Reading the interface of a minibinder against Sgs-5

The target is the salivary glue protein Sgs-5 from Tephritidae, possibly just one domain of it, and the binder is a 66-residue miniprotein.

Target sequence: MFTIRNIFVFFPLLTGLAIAANSQQLQEIAATERPVCSERCNLAFRCDPYYSGPPVWTIIDGVCKLFKTDCLFASTNCHRQNSCLPKLTTTSQQICQTKCMDACEQAPIKPVCGVFPYVTVHGDRNDGMITFKNQCELDKWSCWNSKAYISVSEGTCF

Starting design: NRLVINGSFDSDEVDDVLAIFFKQAESSGSSSSSSGSDELTLTPEQLEEIRERNRARKAARAAARQ

Folding the sequences together gives this model.
Amino acid sequence: MFTIRNIFVFFPLLTGLAIAANSQQLQEIAATERPVCSERCNLAFRCDPYYSGPPVWTIIDGVCKLFKTDCLFASTNCHRQNSCLPKLTTTSQQICQTKCMDACEQAPIKPVCGVFPYVTVHGDRNDGMITFKNQCELDKWSCWNSKAYISVSEGTCF
Amino acid sequence: NRLVINGSFDSDEVDDVLAIFFKQAESSGSSSSSSGSDELTLTPEQLEEIRERNRARKAARAAARQ
């Protein structure tokens, strides 16, 4: 006839789902309307910028940007939450690259140093430090080459 | 443990510079890479080639807009 084992496995799901559908859903919606700035994010990230996984793609103010790792993306969102800024969301590389920075020929010359981590074929951790003639050219190169910088500073690399 | 590229390059020029660097790194299996912290040094001839190629690209783009 019937086996009792399967009935006990389904019991917690049915009870939890029915209770949460009506009252908790409305309370959760009201709580999520609060400013993100009221919830503090713990900045305990220890990211490895040399991790060779895929970059994380996001659109910021209509411009495609990328982060070297998902850890660095999460860390940036944590900082944004603590600064009362909107949370960044991810997109695909294909969608993002339709929005790469592109109109750089009229930007003024203001040199910047971009830091691009990589791992050599021998396993050595290296920083590629590249001077671009302005931020626009750095962001253009970064987007089209799928190479995330982890920092940028004013002036030439030294 | 650093590769430093100085010279206020645009994005197209950076591609040319990196191609030279990685081509040299592939062909040199010797100990001339004592550390990865050396600055990339272009010969004056290599730099002029990069600048000339970029000028030609910009001229071709300008002609295409006419």

The binder's opening strand pairs with a target strand through backbone hydrogen bonds to Asp127, Met129 and Thr131. A loop passes the target's Lys133, and the binder's first helix lies against Ile130, Phe132, Glu137 and Trp141. All structures and outcomes here come from a structural model, so they are plausible predictions that no measurement has checked.

Each step mutates the best design so far, called the reference. Mutations are always in the binder, and the residues they touch belong to the target.

What happens with L3I and S8V? Leu3, in the strand, bonds through its backbone to Asp127 and Met129, while Ser8, in the loop, rests against Lys133.

Result: The predicted effect is large and positive, and both mutations enter the reference. Ile3 keeps the backbone bonds and adds contact with Asn126, while Val8 reaches Pro111 and Thr131 as well as Lys133. Strand pairing extends to Arg125, and the binder's Phe9 replaces Ile5 in bonding to Thr131. Both new side chains branch at the beta carbon, which favors an extended backbone and may help the pairing.

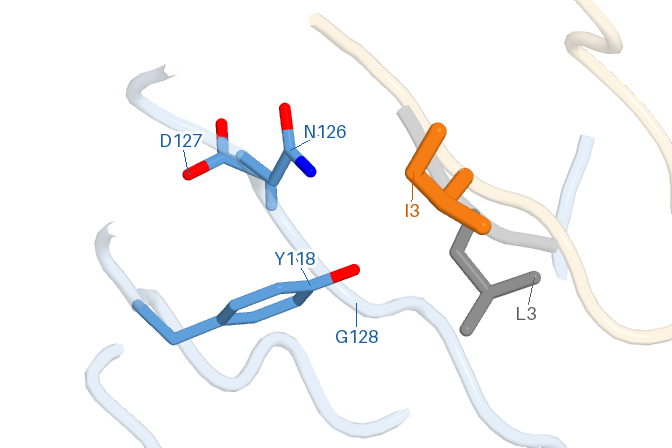
L3I near the target's Tyr118, Asn126 and Asp127, with the old side chain gray, the new one orange and target residues blue. Only one of the repeated predictions is pictured each time, with dashes for its possible hydrogen bonds; the discussion ignores those that don't recur across predictions.

How do I3L and V4K fare? Ile3 touches Asn126, and its strand neighbor Val4 lies against Met129 and Cys157.

Result: The variant is predicted to bind worse. Leu3 loses Asn126. Lys4 keeps valine's partners and adds Phe158, but the binder's Arg2 loses its hydrogen bond to that residue's backbone. Giving up beta branching at both positions may weaken the strand.

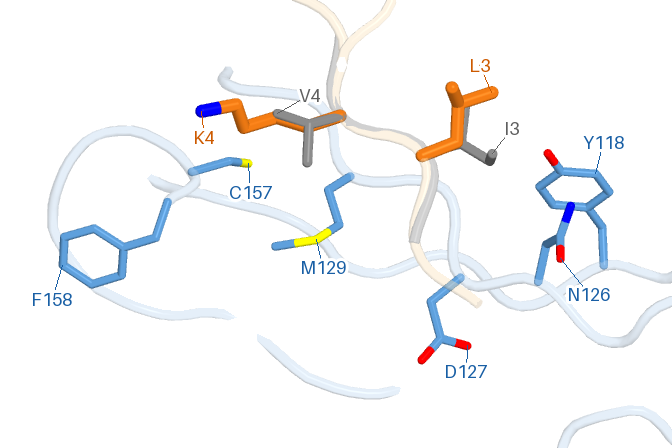
I3L and V4K with the target's Asn126, Met129, Cys157 and Phe158.

What about I3S with I5L? Ile3 meets Asn126, Ile5 meets Ile130, and both bond to the backbone of Met129.

Result: The predicted effect is strongly negative, and the model cannot place the binder reliably. Serine offers little nonpolar surface and neither replacement is beta-branched, so the strand may hold its shape less well.

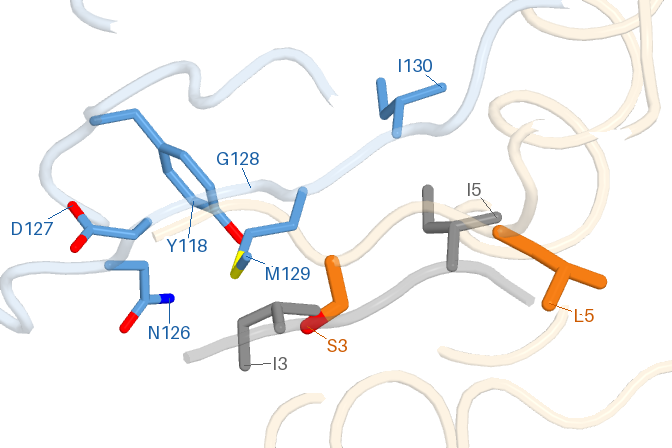
I3S and I5L, laid onto the earlier design's pose, near the target's Asn126, Met129 and Ile130.

What follows from V14A and S31G? Val14, in the first helix, sits against Ile130, Phe132 and Trp141. Ser31, in a later loop, only grazes His122.

Result: This pair is predicted to bind far worse. Ala14 retains the aromatic partners but loses Ile130, Gly31 has no lasting contact, and the binder's Val8 leaves Pro111. Alanine probably underfills the hydrophobic patch, though the glycine may contribute.

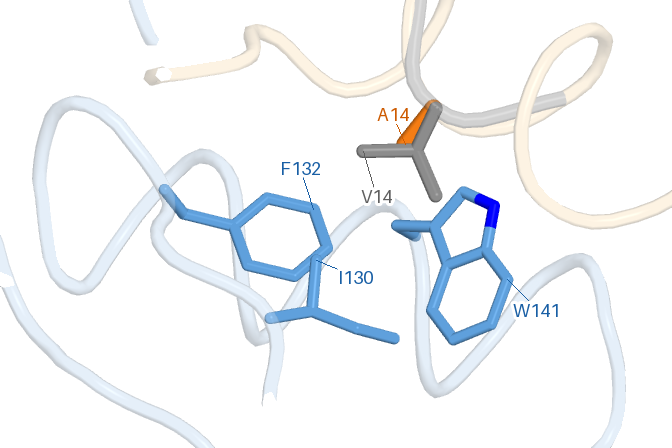
V14A with the target's Ile130, Phe132 and Trp141.

Now take I3N and V14I: what changes? Ile3 lies against Asn126, and Val14 against Ile130, Phe132 and Trp141.

Result: The predicted effect is large and negative. Asn3 trades the Asn126 contact for a hydrogen bond to Tyr118. Ile14 keeps valine's partners, but Val8 again leaves Pro111. Asparagine's low preference for strands, or crowding by the larger isoleucine, could outweigh the new bond.

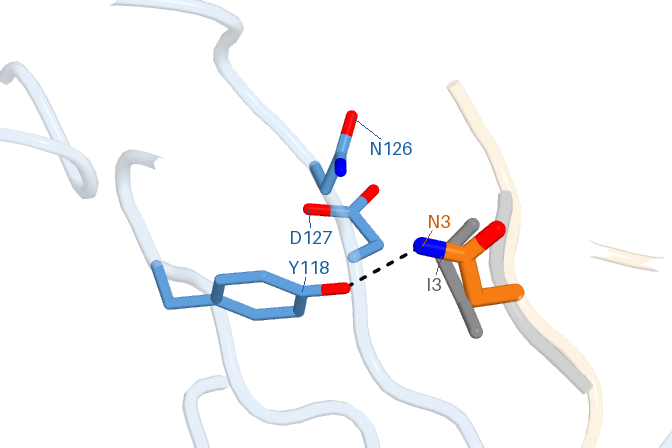
I3N with the target's Tyr118, Asn126 and Asp127.

How does the loop respond to V8I and F9V? Val8 touches Pro111, Thr131 and Lys133, and Phe9 makes backbone bonds to Thr131 and Lys133.

Result: The design is predicted to bind much worse and has no dependable pose. Isoleucine may crowd its site, or the phenylalanine ring may be needed to support the loop.

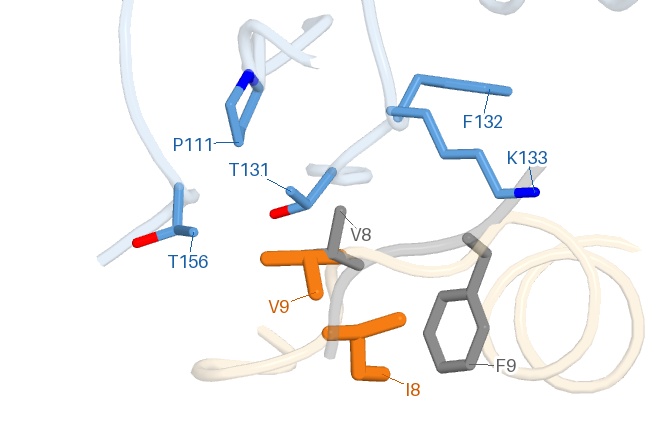
V8I and F9V near the target's Pro111, Thr131, Phe132 and Lys133.

What do I3L and V8P do together? Ile3 contacts Asn126, while Val8 lies against Pro111, Thr131 and Lys133.

Result: The predicted effect is negative. Leu3 loses Asn126, Pro8 loses Thr131, and the binder's Asn1 no longer pairs with Arg125. Its Ile5 and Asn6 now bond to Thr131. This partly resembles the starting arrangement, suggesting that the gains of the first step are being undone.

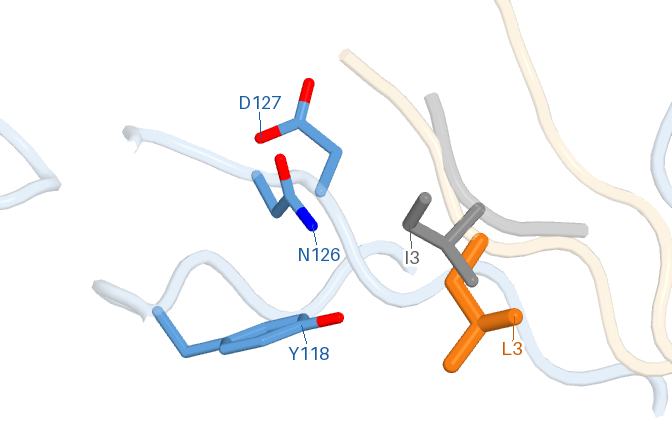
I3L beside the target's Tyr118, Asn126 and Asp127.

And I5A with F9V? Ile5 rests on Ile130, and Phe9 pairs with the backbone of Thr131 and Lys133.

Result: The variant is predicted to bind far worse, with its placement uncertain. Both mutations remove hydrophobic bulk that may support the paired backbone. F9V has now appeared in both loop-altering variants that lack a reliable pose, which makes it a suspect, though it is never tested alone.

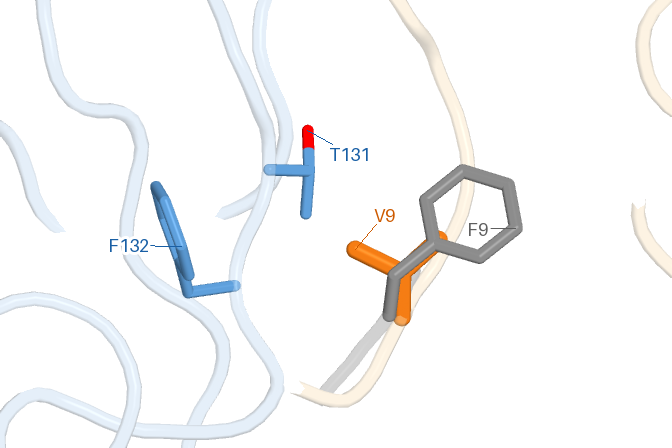
F9V near the target's Thr131 and Phe132.

Where do I3Q and D15Y lead? Ile3 touches Asn126, and Asp15, in the first helix, hydrogen-bonds to Trp141.

Result: The predicted effect is negative. Gln3 preserves both the Asn126 contact and the backbone bonds, while Tyr15 merely brushes Trp141 and Asn145. The lost hydrogen bond is a plausible cost, as is the loss of branching in the strand.

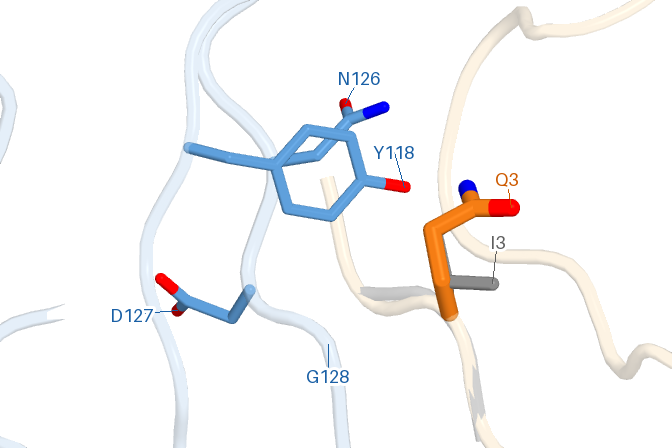
I3Q with the target's Tyr118, Asn126, Asp127 and Gly128.

What comes of D10Y and S31E? Asp10, in the loop, lies against Lys133 and Glu137, whose negative charge it shares. Ser31 makes glancing contact with His122.

Result: The pair is predicted to bind worse. Tyr10 keeps both partners without the like charge, Glu31 makes no stable contact, and the binder's Ile5 loses Ile130. An aspartate just before a helix often stabilizes its first turn, which might matter more than the repulsion.

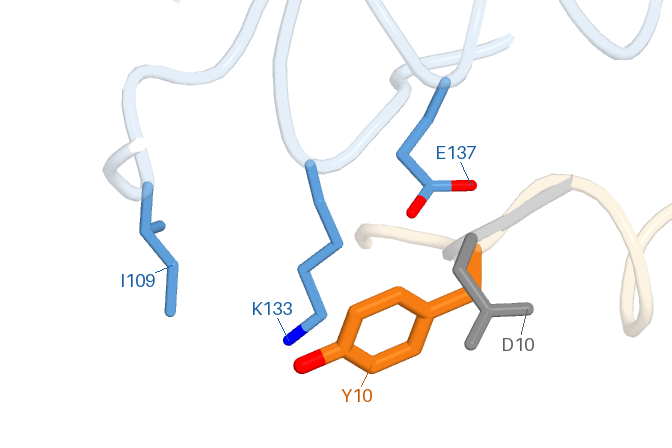
D10Y with the target's Ile109, Lys133 and Glu137.

What should we expect of D15N and S27A? Asp15 hydrogen-bonds to Trp141, while Ser27, further along the same helix, has no lasting contact with the target.

Result: The predicted effect is positive, and both mutations are carried into the reference. Asn15 keeps the hydrogen bond and Ala27 stays clear of the target, so the contacts do not explain the gain. Removing a charge beside the tryptophan may help, as may alanine's preference for helices.

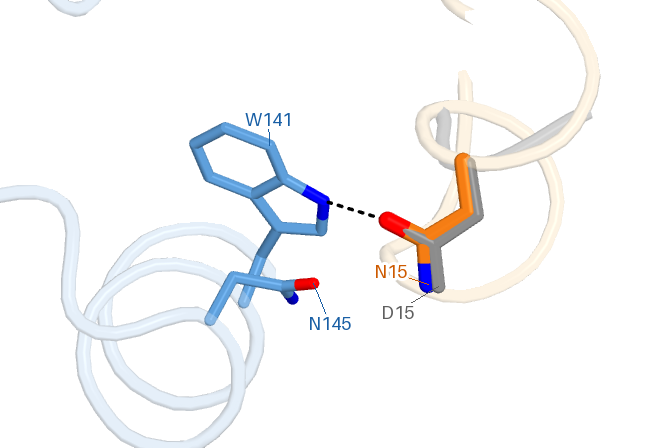
D15N with the target's Trp141 and Asn145.

Do S34P and E49A change anything? Neither Ser34, in the long loop, nor Glu49, in the second helix, holds a contact with the target.

Result: The predicted effect is about neutral, and the reference stands. The new residues also stay off the target, which probably explains why they are tolerated.

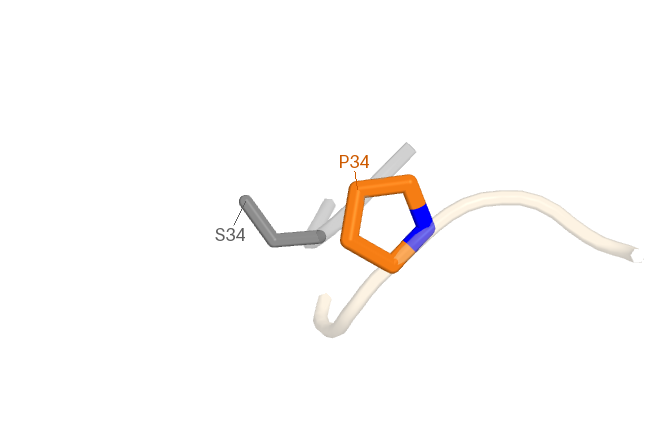
S34P, with no target residue near enough to draw.

How about S30G and G36S? Both sit in the long loop, where Ser30 skims His122 and Gly36 touches nothing consistently.

Result: The variant is predicted to bind about as well, and is not kept. Neither new residue engages the target, so the light touch on His122 seems dispensable.

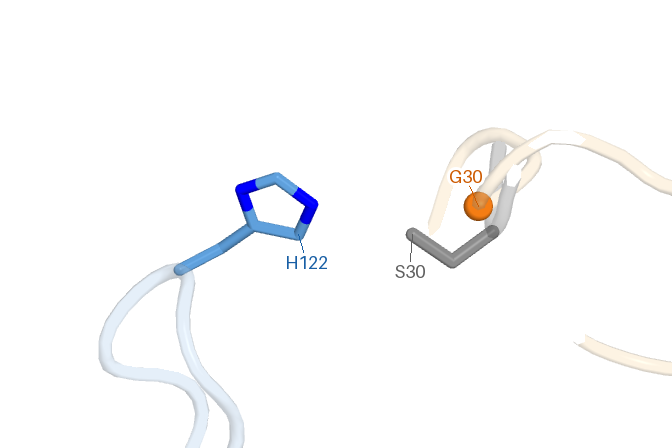
S30G near the target's His122.

What if S34P comes with N54A? Ser34 in the loop and Asn54 in the second helix both lack regular target partners.

Result: Predicted binding is essentially unchanged, and the reference stays. Neither replacement reaches the target. Elsewhere, the binder's Asn15 gains a hydrogen bond to Asn145 and its Phe22 meets Tyr118, while Ile5 loses Ile130. Contacts can evidently shift with little net effect.

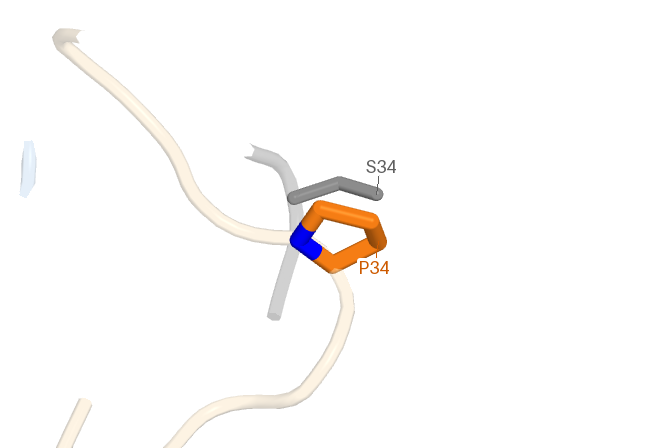
S34P, shown without target residues because none lies close.

How do I3F and V14L play out? Ile3 touches Asn126, and Val14 sits on Ile130, Phe132 and Trp141.

Result: The predicted effect is strongly negative. Phe3 contacts Gly128 instead of Asn126, and Leu14 keeps valine's partners. The binder's Asn1 loses its pairing with Arg125, and Phe9 its pairing with Thr131. The extra bulk may push the strand out of its favored fit.

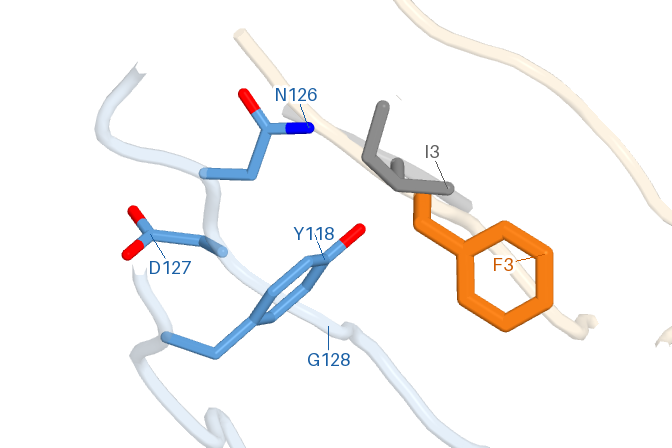
I3F with the target's Tyr118, Asn126, Asp127 and Gly128.

What happens with I3M and V8F? Ile3 meets Asn126, and Val8 meets Pro111, Thr131 and Lys133.

Result: This design is predicted to bind much worse. Met3 also shifts to Gly128, and Phe8 exchanges Thr131 for Thr156. The binder's Asn1 loses Arg125 and Asn126, and Val4 loses Met129. Hydrophobic character alone seems insufficient, and shape probably matters too.

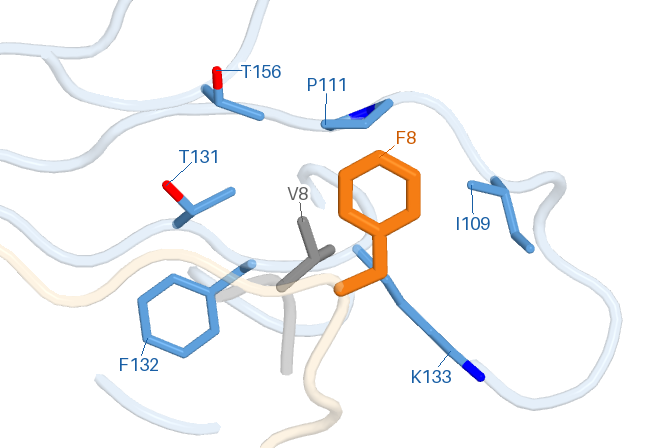
V8F among the target's Pro111, Thr131, Lys133 and Thr156.

What do R2P and E13K bring? Arg2, in the strand, lies on Met129 and hydrogen-bonds to the backbone of Phe158. Glu13, in the first helix, just reaches Lys133.

Result: The predicted effect is large and negative, with no trustworthy pose. Proline fits poorly within strands and cannot make arginine's hydrogen bond, while Lys13 would put a positive charge near Lys133. Either could be responsible.

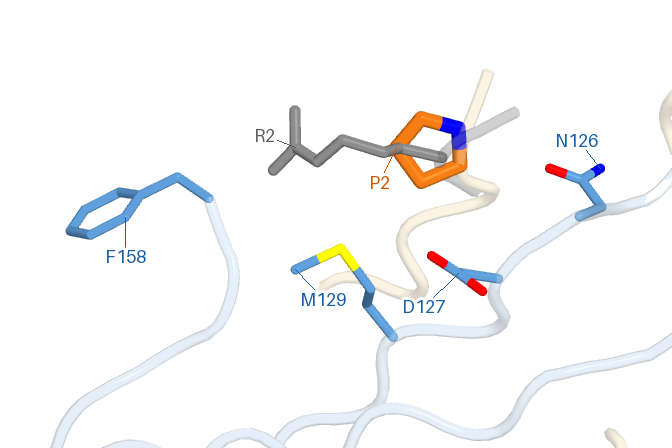
R2P near the target's Asp127, Met129 and Phe158.

How does the design take V8N and F9M? Val8 lies against Pro111, Thr131 and Lys133, and Phe9 bonds to the backbone of the latter pair.

Result: It is predicted to bind far worse. Both new residues retain only Lys133, and the binder's strand loses contacts with Arg125 and Asn126. Polar asparagine probably suits the surface of Pro111 poorly, and flexible methionine may brace the loop less than a ring does.

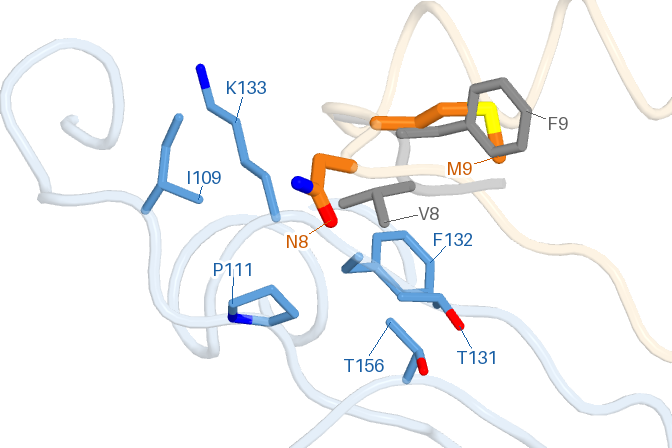
V8N and F9M with the target's Pro111, Thr131, Phe132 and Lys133.

What about N1G and N15L? Asn1 pairs with Arg125 and Asp127, and both touches and hydrogen-bonds to Asn126. Asn15 hydrogen-bonds to Trp141.

Result: The predicted effect is negative. Gly1 keeps the pairing but holds Asn126 only through its own backbone, and Leu15 makes only faint contact with Trp141 and Asn145. Losing the polar side-chain interactions at either site could account for the decline.

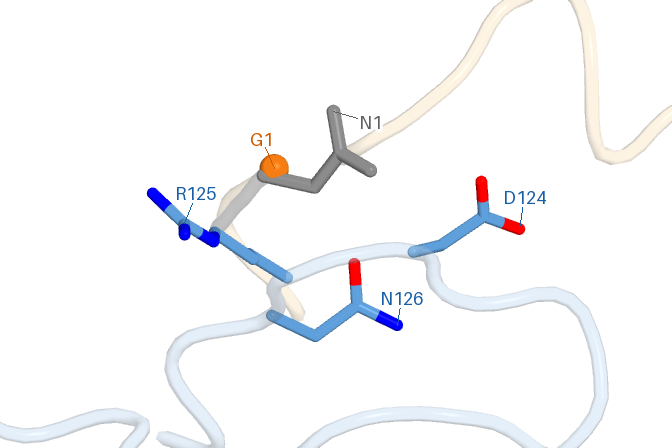
N1G with the target's Asp124, Arg125 and Asn126.

The best design overall carries L3I, S8V, D15N and S27A. It is predicted to bind far better than the start, and its interface is modelled with confidence.

Final design: NRIVINGVFDSDEVNDVLAIFFKQAEASGSSSSSSGSDELTLTPEQLEEIRERNRARKAARAAARQ

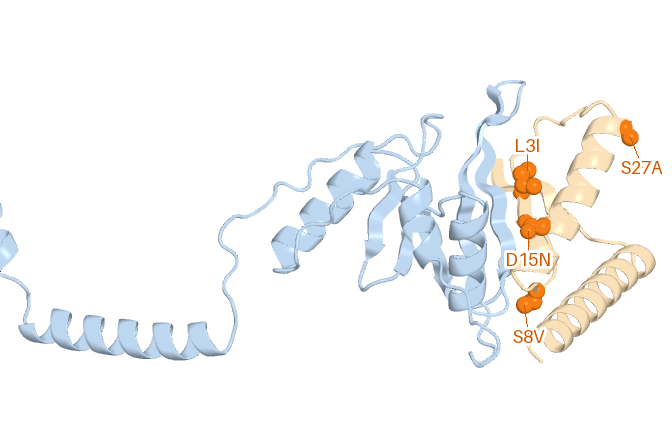
The final complex, with the target pale blue, the binder pale orange and side chains that differ from the start as orange spheres.

So what does this target want? Since mutations come in pairs, individual preferences remain inferences. The predictions favor a binder strand and loop that pair with the target's backbone from Arg125 to Lys133. Beta-branched residues suit binder positions 3 to 5, with isoleucine at 3 against Asn126, valine at 4 against Met129 and isoleucine at 5 against Ile130. Asn1 and Arg2 add hydrogen bonds to Asn126 and Phe158. In the loop, a compact valine at 8 fits Pro111, Thr131 and Lys133, followed by phenylalanine at 9 and aspartate at 10.

In the binder's first helix, the favored design has Ser11 bonding to Glu137, and Val14 and Leu18 covering the hydrophobic patch around Ile130 and Trp141. Position 15 appears to want a small hydrogen-bonding side chain, with asparagine in the best design. Positions 30, 34, 36, 49 and 54 tolerate the changes tried. The predictions argue against proline in the strand, replacing Ile3 or Phe9, bulky or polar residues at 8, resizing Val14, and large side chains at 15 that give up the bond to Trp141.